Nanobody variants against a methyltransferase DNA-binding domain protein

A loop tryptophan, flanked by alanine and isoleucine, marked the site studied here. The target was a methylated-DNA-[protein]-cysteine S-methyltransferase DNA binding domain-containing protein from Gammaproteobacteria, and the binder was a 119-residue nanobody.

Target sequence: MSDTSPNHLQTDARQRLYTALAGIPAGYVISYGQLAALAGFTRRARWAGQVLKHLPADTRLPWHRVVNAQGKISLPPGPAAERQKALLEAEGVMVSDSLRINLRQYAWIPPLSDG

Starting nanobody: EVQLVESGGGLVKPGGSLRLSCAASGFTVSEYNMFWFRQAPGKEREFVSAIKTNGGTLYADSVKGRFTISRDNAKNSLYLQMNSLRAEDTAVYYCVTPDVVDGELESYWGQGTLVTVSS

A model of the two together, with the target as the first chain:
């Protein structure tokens, strides 16, 4: 009997997102939309953001390498935003006081699928 | 306008070498991350190599030790020296750079150059 309940489909999608996330190298950033596309889900940037928001606090996944499409840390002001900036700076990514990153200098380019 | 034009592809025997070039115009290559990607027939595009503005390099495990990425600022060009070529290196090779369009991160791709590794 196949186990294809809606919860298992969401679990499979999250697992693909985690796999894509784990592949982003240190010193580079990607957007939420590009991360979702790498996992096979076009136009799912908000979903990708929601999945990352619910990661455990002690996760080893490099969530800090994901920024919005304009190159900005989009977390609300507070410890999480400060932590993301610090993690990026430790990897040599310059983050401005306005929480912006020069995407031409730091963006990772995901491979594109033919569809 | 931005243009990326790859050249240097061709037919080569296994174990041979090729040097790919990517001539850029409309921007300065030393100011941008630059990438080589490849796509074999029927396969997805895959990362090959990158060079950062500070000169730091990154390679896919499958090419590490055999391929070398470099740039020549005077010629505004990116290069990929490919040594010890194997049949699985057969692909169209693309020069790629990040771009921002309407405030959104995109990527700019050249037309590609075909490398065929065959007896």
């Amino acid at each position: 009997m196949s186990d294809t309940s809606p919860n298992h489909l969401q679990t499979d999608a999250r697992q693909r997102l985690y796999t894509a996330l784990a592949g982003i190298p240190a010193g580079y950033v990607i957007s939420y939309g590009q991360l979702a596309a790498l996992a096979g889900f076009t136009r799912r940037a908000r979903w990708a953001g929601q999945v990352l928001k619910h990661l455990p606090a002690d996760t080893r996944l490099p969530w800090h390498r994901v920024v919005n499409a304009q190159g900005k840390i989009s977390l609300p002001p507070g410890p999480a935003a400060e932590r993301q900036k610090a993690l990026l700076e430790a990897e040599g990514v310059m983050v401005s006081d306005s929480l912006r990153i020069n995407l031409r200098q730091y963006a990772w380019i995901p491979p594109l699928s033919d569809g | 306008e931005v243009q990326l034009v790859e050249s240097g592809g061709g037919l080569v025997k296994p174990g041979g070498s090729l040097r790919l070039s990517c001539a850029a115009s409309g921007f300065t290559v030393s100011e941008y991350n630059m990438f080589w990607f490849r796509q074999a027939p029927g396969k997805e595009r895959e990362f090959v190599s990158a060079i950062k503005t500070n000169g730091g390099t990154l390679y896919a495990d499958s090419v590490k030790g055999r391929f070398t990425i470099s740039r020549d600022n005077a010629k505004n060009s990116l290069y990929l020296q490919m040594n010890s070529l194997r049949a699985e290196d057969t692909a169209v090779y693309y020069c790629v750079t990040p771009d921002v369009v309407d405030g959104e991160l995109e990527s700019y791709w050249g037309q590609g150059t075909l490398v065929t590794v065959s007896s």

All structures and interface effects described here were computed rather than measured. Residues are numbered sequentially along each chain, not by an antibody scheme. Each variant was made from, and compared with, the best design so far, termed the incumbent.

(1) The form with serine in place of Tyr32, in CDR1, was predicted to perform better than the start. Tyrosine had packed against and hydrogen-bonded to target Arg104, which serine only grazed. However, binder Asp99 now packed against that arginine and binder Val100 against target Leu103, although binder Leu105 left target Gln34. Removing the ring may have let CDR3 settle differently. Ser32 was carried forward.

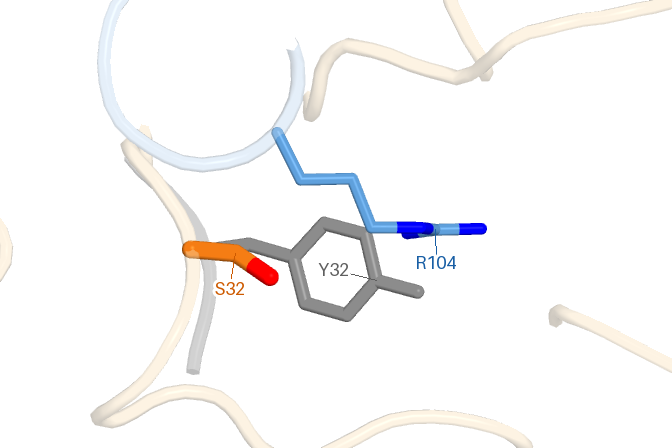
Serine (new, orange) in place of Tyr32 (old, gray), beside Arg104 of the target (blue). In every panel, a dashed line is a polar contact in that particular model; the description keeps to bonds found in a majority of the models.

(2) With tyrosine in place of Ser107, in CDR3, predicted affinity went up. Serine had touched only target Ile109. Tyrosine kept that contact, reached Pro110, and hydrogen-bonded to Gln34 and the Trp108 backbone. A ring tipped with a hydroxyl apparently suited this mixed surface, outweighing packing lost by binder Phe37 and Pro98. Tyr107 joined the incumbent.

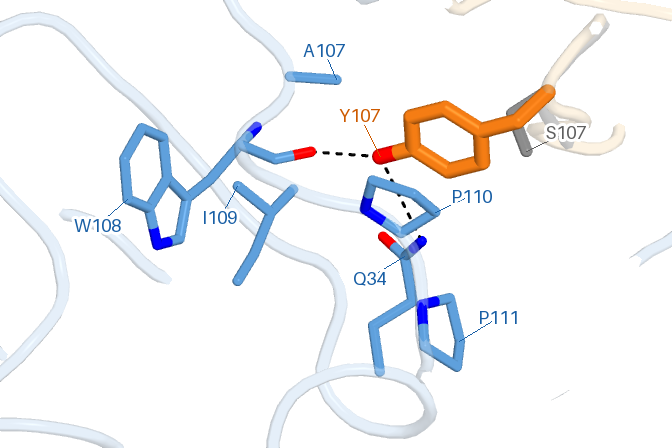
Tyrosine in place of Ser107, with target Gln34, Trp108, Ile109 and Pro110.

(3) As a result of tyrosine in place of Phe35 (CDR1) and leucine in place of Gly103 (CDR3), modelled affinity decreased sharply. Phe35 had rested against target Tyr28, Trp108 and Ile109, while the Gly103 backbone had hydrogen-bonded to target Gln70. The variant could not be placed reliably, and neither mutation could be singled out.

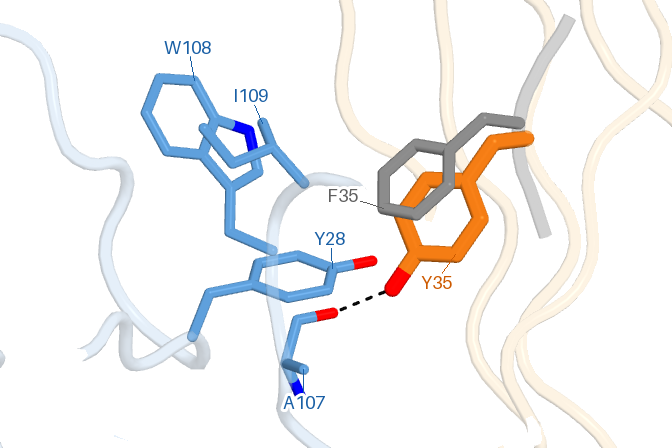
Tyrosine in place of Phe35, with target Tyr28, Trp108 and Ile109.

(4) Our calculations indicated that methionine in place of Tyr107 disfavored complex formation. Methionine still touched target Ile109 but gave up Pro110 and both hydrogen bonds. New contacts from binder Phe37 and Glu104 did not compensate, suggesting that hydrophobic bulk alone was insufficient here.

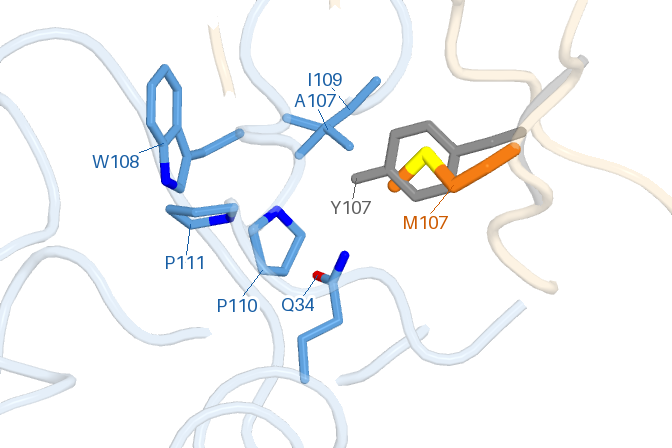
Methionine in place of Tyr107, with target Gln34 and Ala107 through Pro111.

(5) Threonine in place of Gly103 yielded a binder predicted to grip the target about as firmly as the incumbent. The backbone hydrogen bond to target Gln70 gave way to glancing contact with Ala69 and Gln70, so that bond probably contributed little. Glycine was retained.

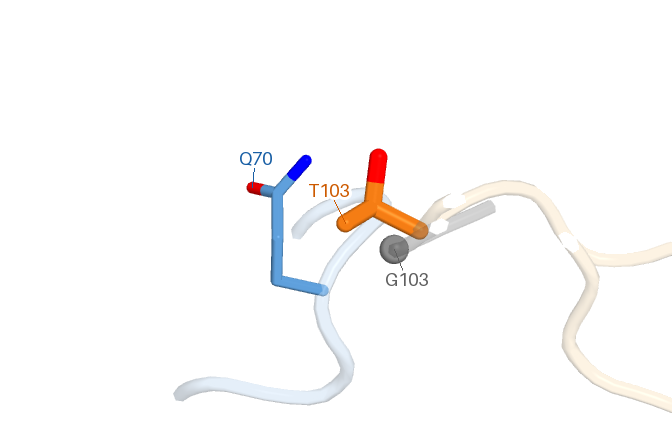
Threonine in place of Gly103, beside target Gln70.

(6) Threonine in place of Phe35, with alanine in place of Lys52 (CDR2), was expected to weaken binding. Both shorter side chains lost their packing, with threonine merely brushing target Ile109 and alanine target Tyr28. Binder Asn33 also lost a hydrogen bond to the target Gln105 backbone. Packing gained elsewhere did not make up the deficit, and each mutation's share remained unresolved.

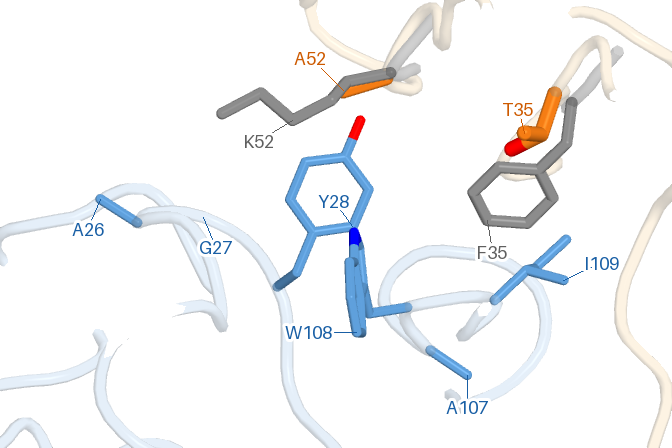
Threonine in place of Phe35 and alanine in place of Lys52, with target Tyr28, Trp108 and Ile109.

(7) The form with serine in place of Glu104, in CDR3, performed on a par with the incumbent in the predictions. Glutamate had only skimmed target Ala69 and Gln70, and serine made no consistent contact, as would fit a peripheral position. The mutation was not kept.

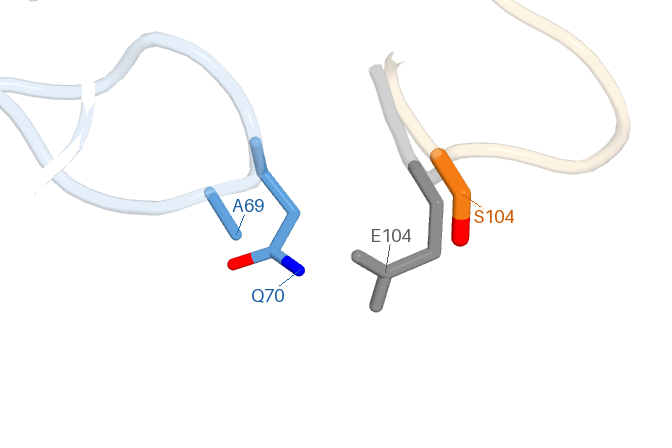
Serine in place of Glu104, with target Ala69 and Gln70.

(8) With phenylalanine in place of Leu58, in CDR2, predicted affinity fell steeply. Leucine had lain against target Pro25 and Trp108, whereas phenylalanine touched Pro25 and Tyr28. The rigid ring may have fitted poorly beside the tryptophan, despite being hydrophobic too.

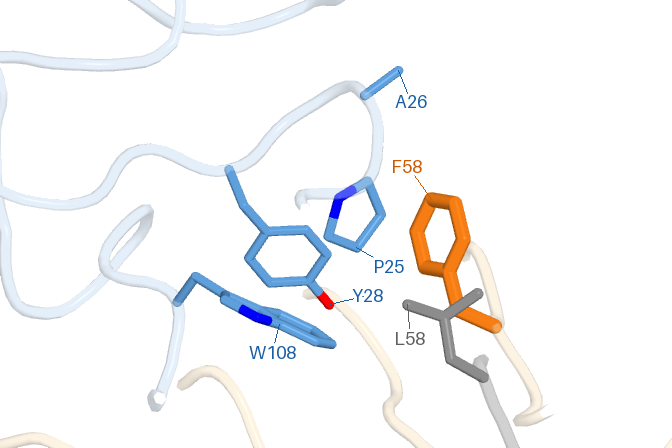
Phenylalanine in place of Leu58, with target Pro25, Tyr28 and Trp108.

(9) As a result of isoleucine in place of Phe35, computed affinity decreased greatly. No dependable bound structure emerged to show why. Possibly a branched aliphatic side chain could not reproduce the flat ring's packing against target Tyr28, Trp108 and Ile109.

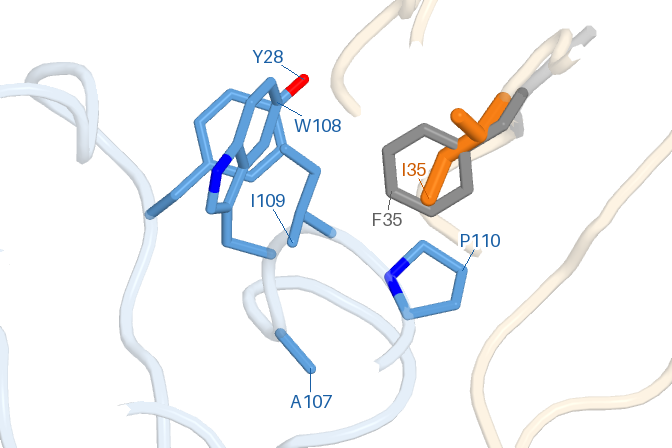
Isoleucine in place of Phe35, with target Tyr28, Trp108 and Ile109.

(10) Our calculations indicated that alanine in place of Ser32 was roughly neutral toward complex formation. Serine packed against target Arg104 in the incumbent, and alanine scarcely reached it. Neither that contact nor the hydroxyl seemed important, and Ser32 stayed.

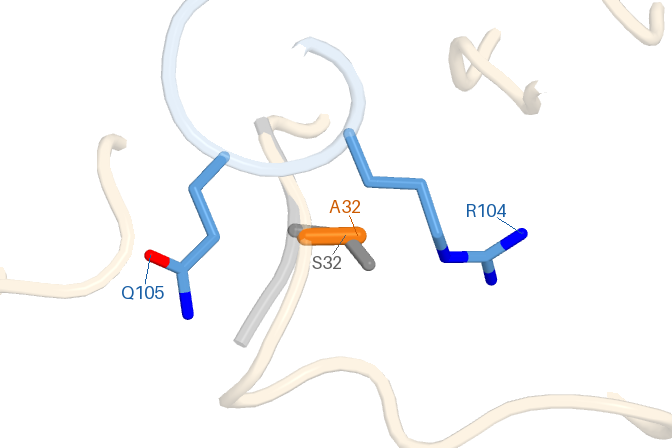
Alanine in place of Ser32, with target Arg104 and Gln105.

(11) Serine in place of Val96 and proline in place of Gly103, both in CDR3, yielded a binder predicted to grip far less firmly. Val96 had made no persistent target contact in the incumbent, and Gly103's bond to target Gln70 had appeared dispensable in variant 5. Lost contacts therefore explained little. Either mutation might have distorted the loop, but no trustworthy complex was obtained.

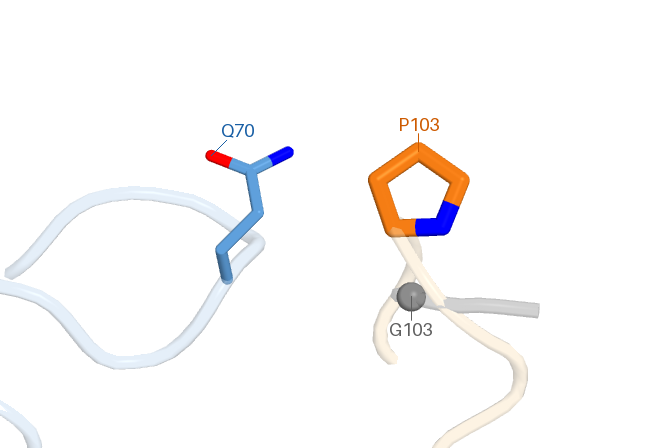
Proline in place of Gly103, beside target Gln70.

(12) Arginine in place of both Leu58 and Tyr107 was expected to weaken binding severely. Arg58 traded target Trp108 for Tyr28. Arg107 kept target Ile109 and reached Ser113 and the Leu112 backbone, but lost the hydrogen bonds to Gln34 and Trp108. Both positions thus released the tryptophan, a plausible cause of the decline despite some gains elsewhere.

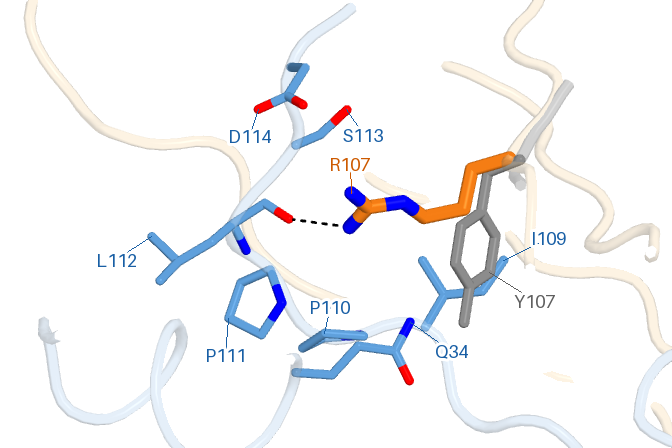
Arginine in place of Tyr107, with target Gln34, Ile109, Leu112 and Ser113.

(13) The form with tyrosine in place of Asn33, in CDR1, was predicted to perform far worse than the incumbent. Asparagine had nestled among target Tyr28, Gln105 and Tyr106, with hydrogen bonds to the backbone at Arg104, Gln105 and Ala107. Tyrosine may have been too large for this space, although its placement was too uncertain to confirm that.

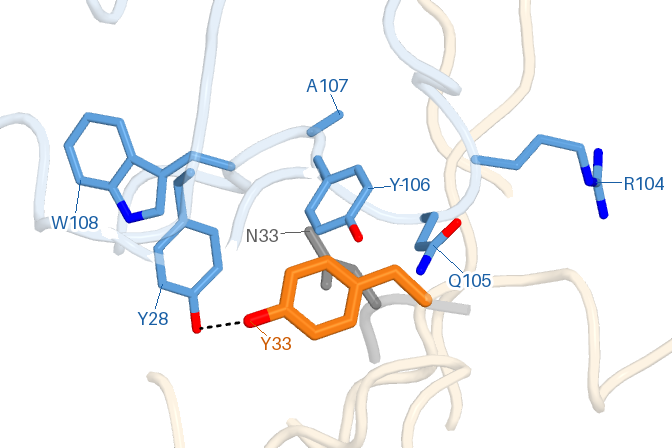
Tyrosine in place of Asn33, with target Tyr28 and Arg104 through Trp108.

(14) As a result of glutamate in place of Asn33 and leucine in place of Tyr107, modelled affinity decreased sharply, and no reliable binding arrangement was found. Glutamate might have brought a negative charge near target backbone carbonyls, while leucine lacked the hydrogen-bonding hydroxyl of tyrosine. The two effects were not separable.

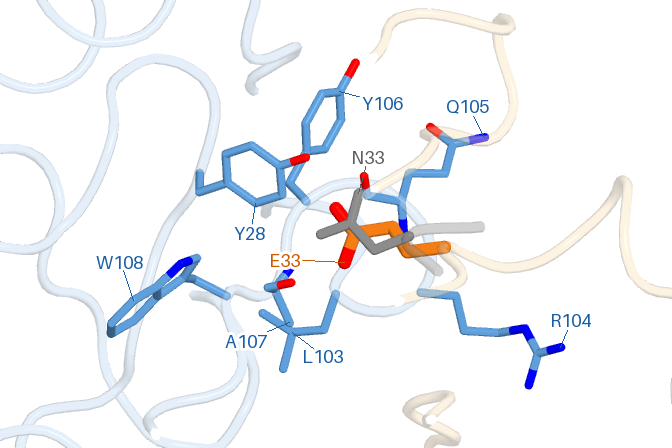
Glutamate in place of Asn33, with target Tyr28 and Leu103 through Trp108.

(15) Our calculations indicated that lysine in place of Gly103, with threonine in place of Tyr107, disfavored complex formation. Lysine lost the bond to target Gln70 and only grazed that loop, while threonine kept just the target Ile109 contact. Variants 4 and 5 suggested the missing tyrosine as the likelier cause, without establishing it.

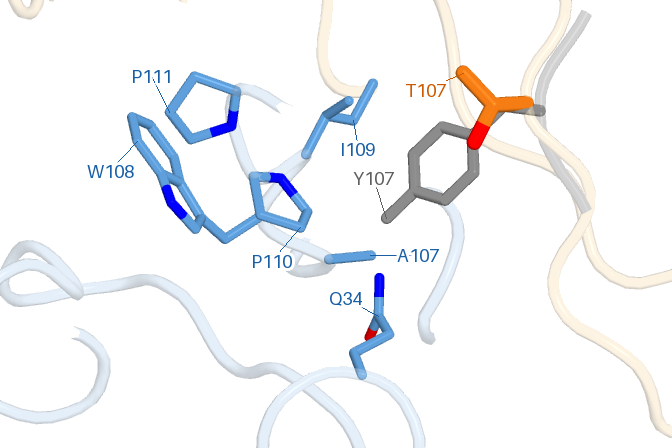
Threonine in place of Tyr107, with target Gln34, Trp108, Ile109 and Pro110.

(16) Valine in place of Ser32 and leucine in place of Asn33 yielded a binder predicted to grip the target more firmly. Valine packed against target Arg104, as serine had. Leucine preserved the packing with target Tyr28, Gln105 and Tyr106 and the main-chain bond to Arg104, but lost the bonds to the Gln105 and Ala107 backbone. Burying a nonpolar side chain of similar size may have repaid that loss, although the gain could be assigned only to the pair. Both mutations were kept.

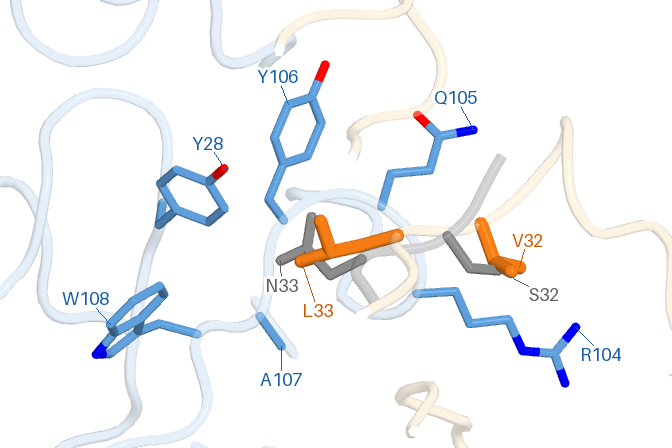
Leucine in place of Asn33 and valine in place of Ser32, with target Tyr28, Arg104, Gln105 and Tyr106.

Variant 16 was the best design overall. It differed from the start by Val32, Leu33 and Tyr107, and was predicted to bind far better, with a confidently modelled interface.

Final nanobody: EVQLVESGGGLVKPGGSLRLSCAASGFTVSEVLMFWFRQAPGKEREFVSAIKTNGGTLYADSVKGRFTISRDNAKNSLYLQMNSLRAEDTAVYYCVTPDVVDGELEYYWGQGTLVTVSS

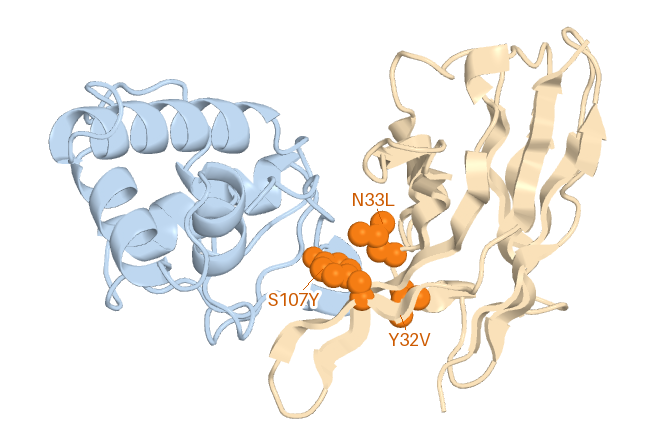
The final complex, with the target in pale blue, the binder in pale orange and side chains that differ from the start as orange spheres.

Overall, the predictions favored a binder that surrounded target Trp108 and Ile109 with well-fitted hydrophobic side chains, notably phenylalanine at position 35 and leucine at 58, supported by framework Phe37 and Phe47. At binder position 107 they favored tyrosine, which combined packing with hydrogen bonding. Leucine at 33, paired with valine at 32, suited the surface formed by target Tyr28 and the helix bearing Arg104, where binder Asp99 supplied a salt bridge.

The predictions argued against tyrosine at binder positions 32 or 33, phenylalanine at 58, and every tested variant that replaced Phe35 or Tyr107. Near target Gln70, threonine at 103 or serine at 104 was tolerated but brought no predicted gain.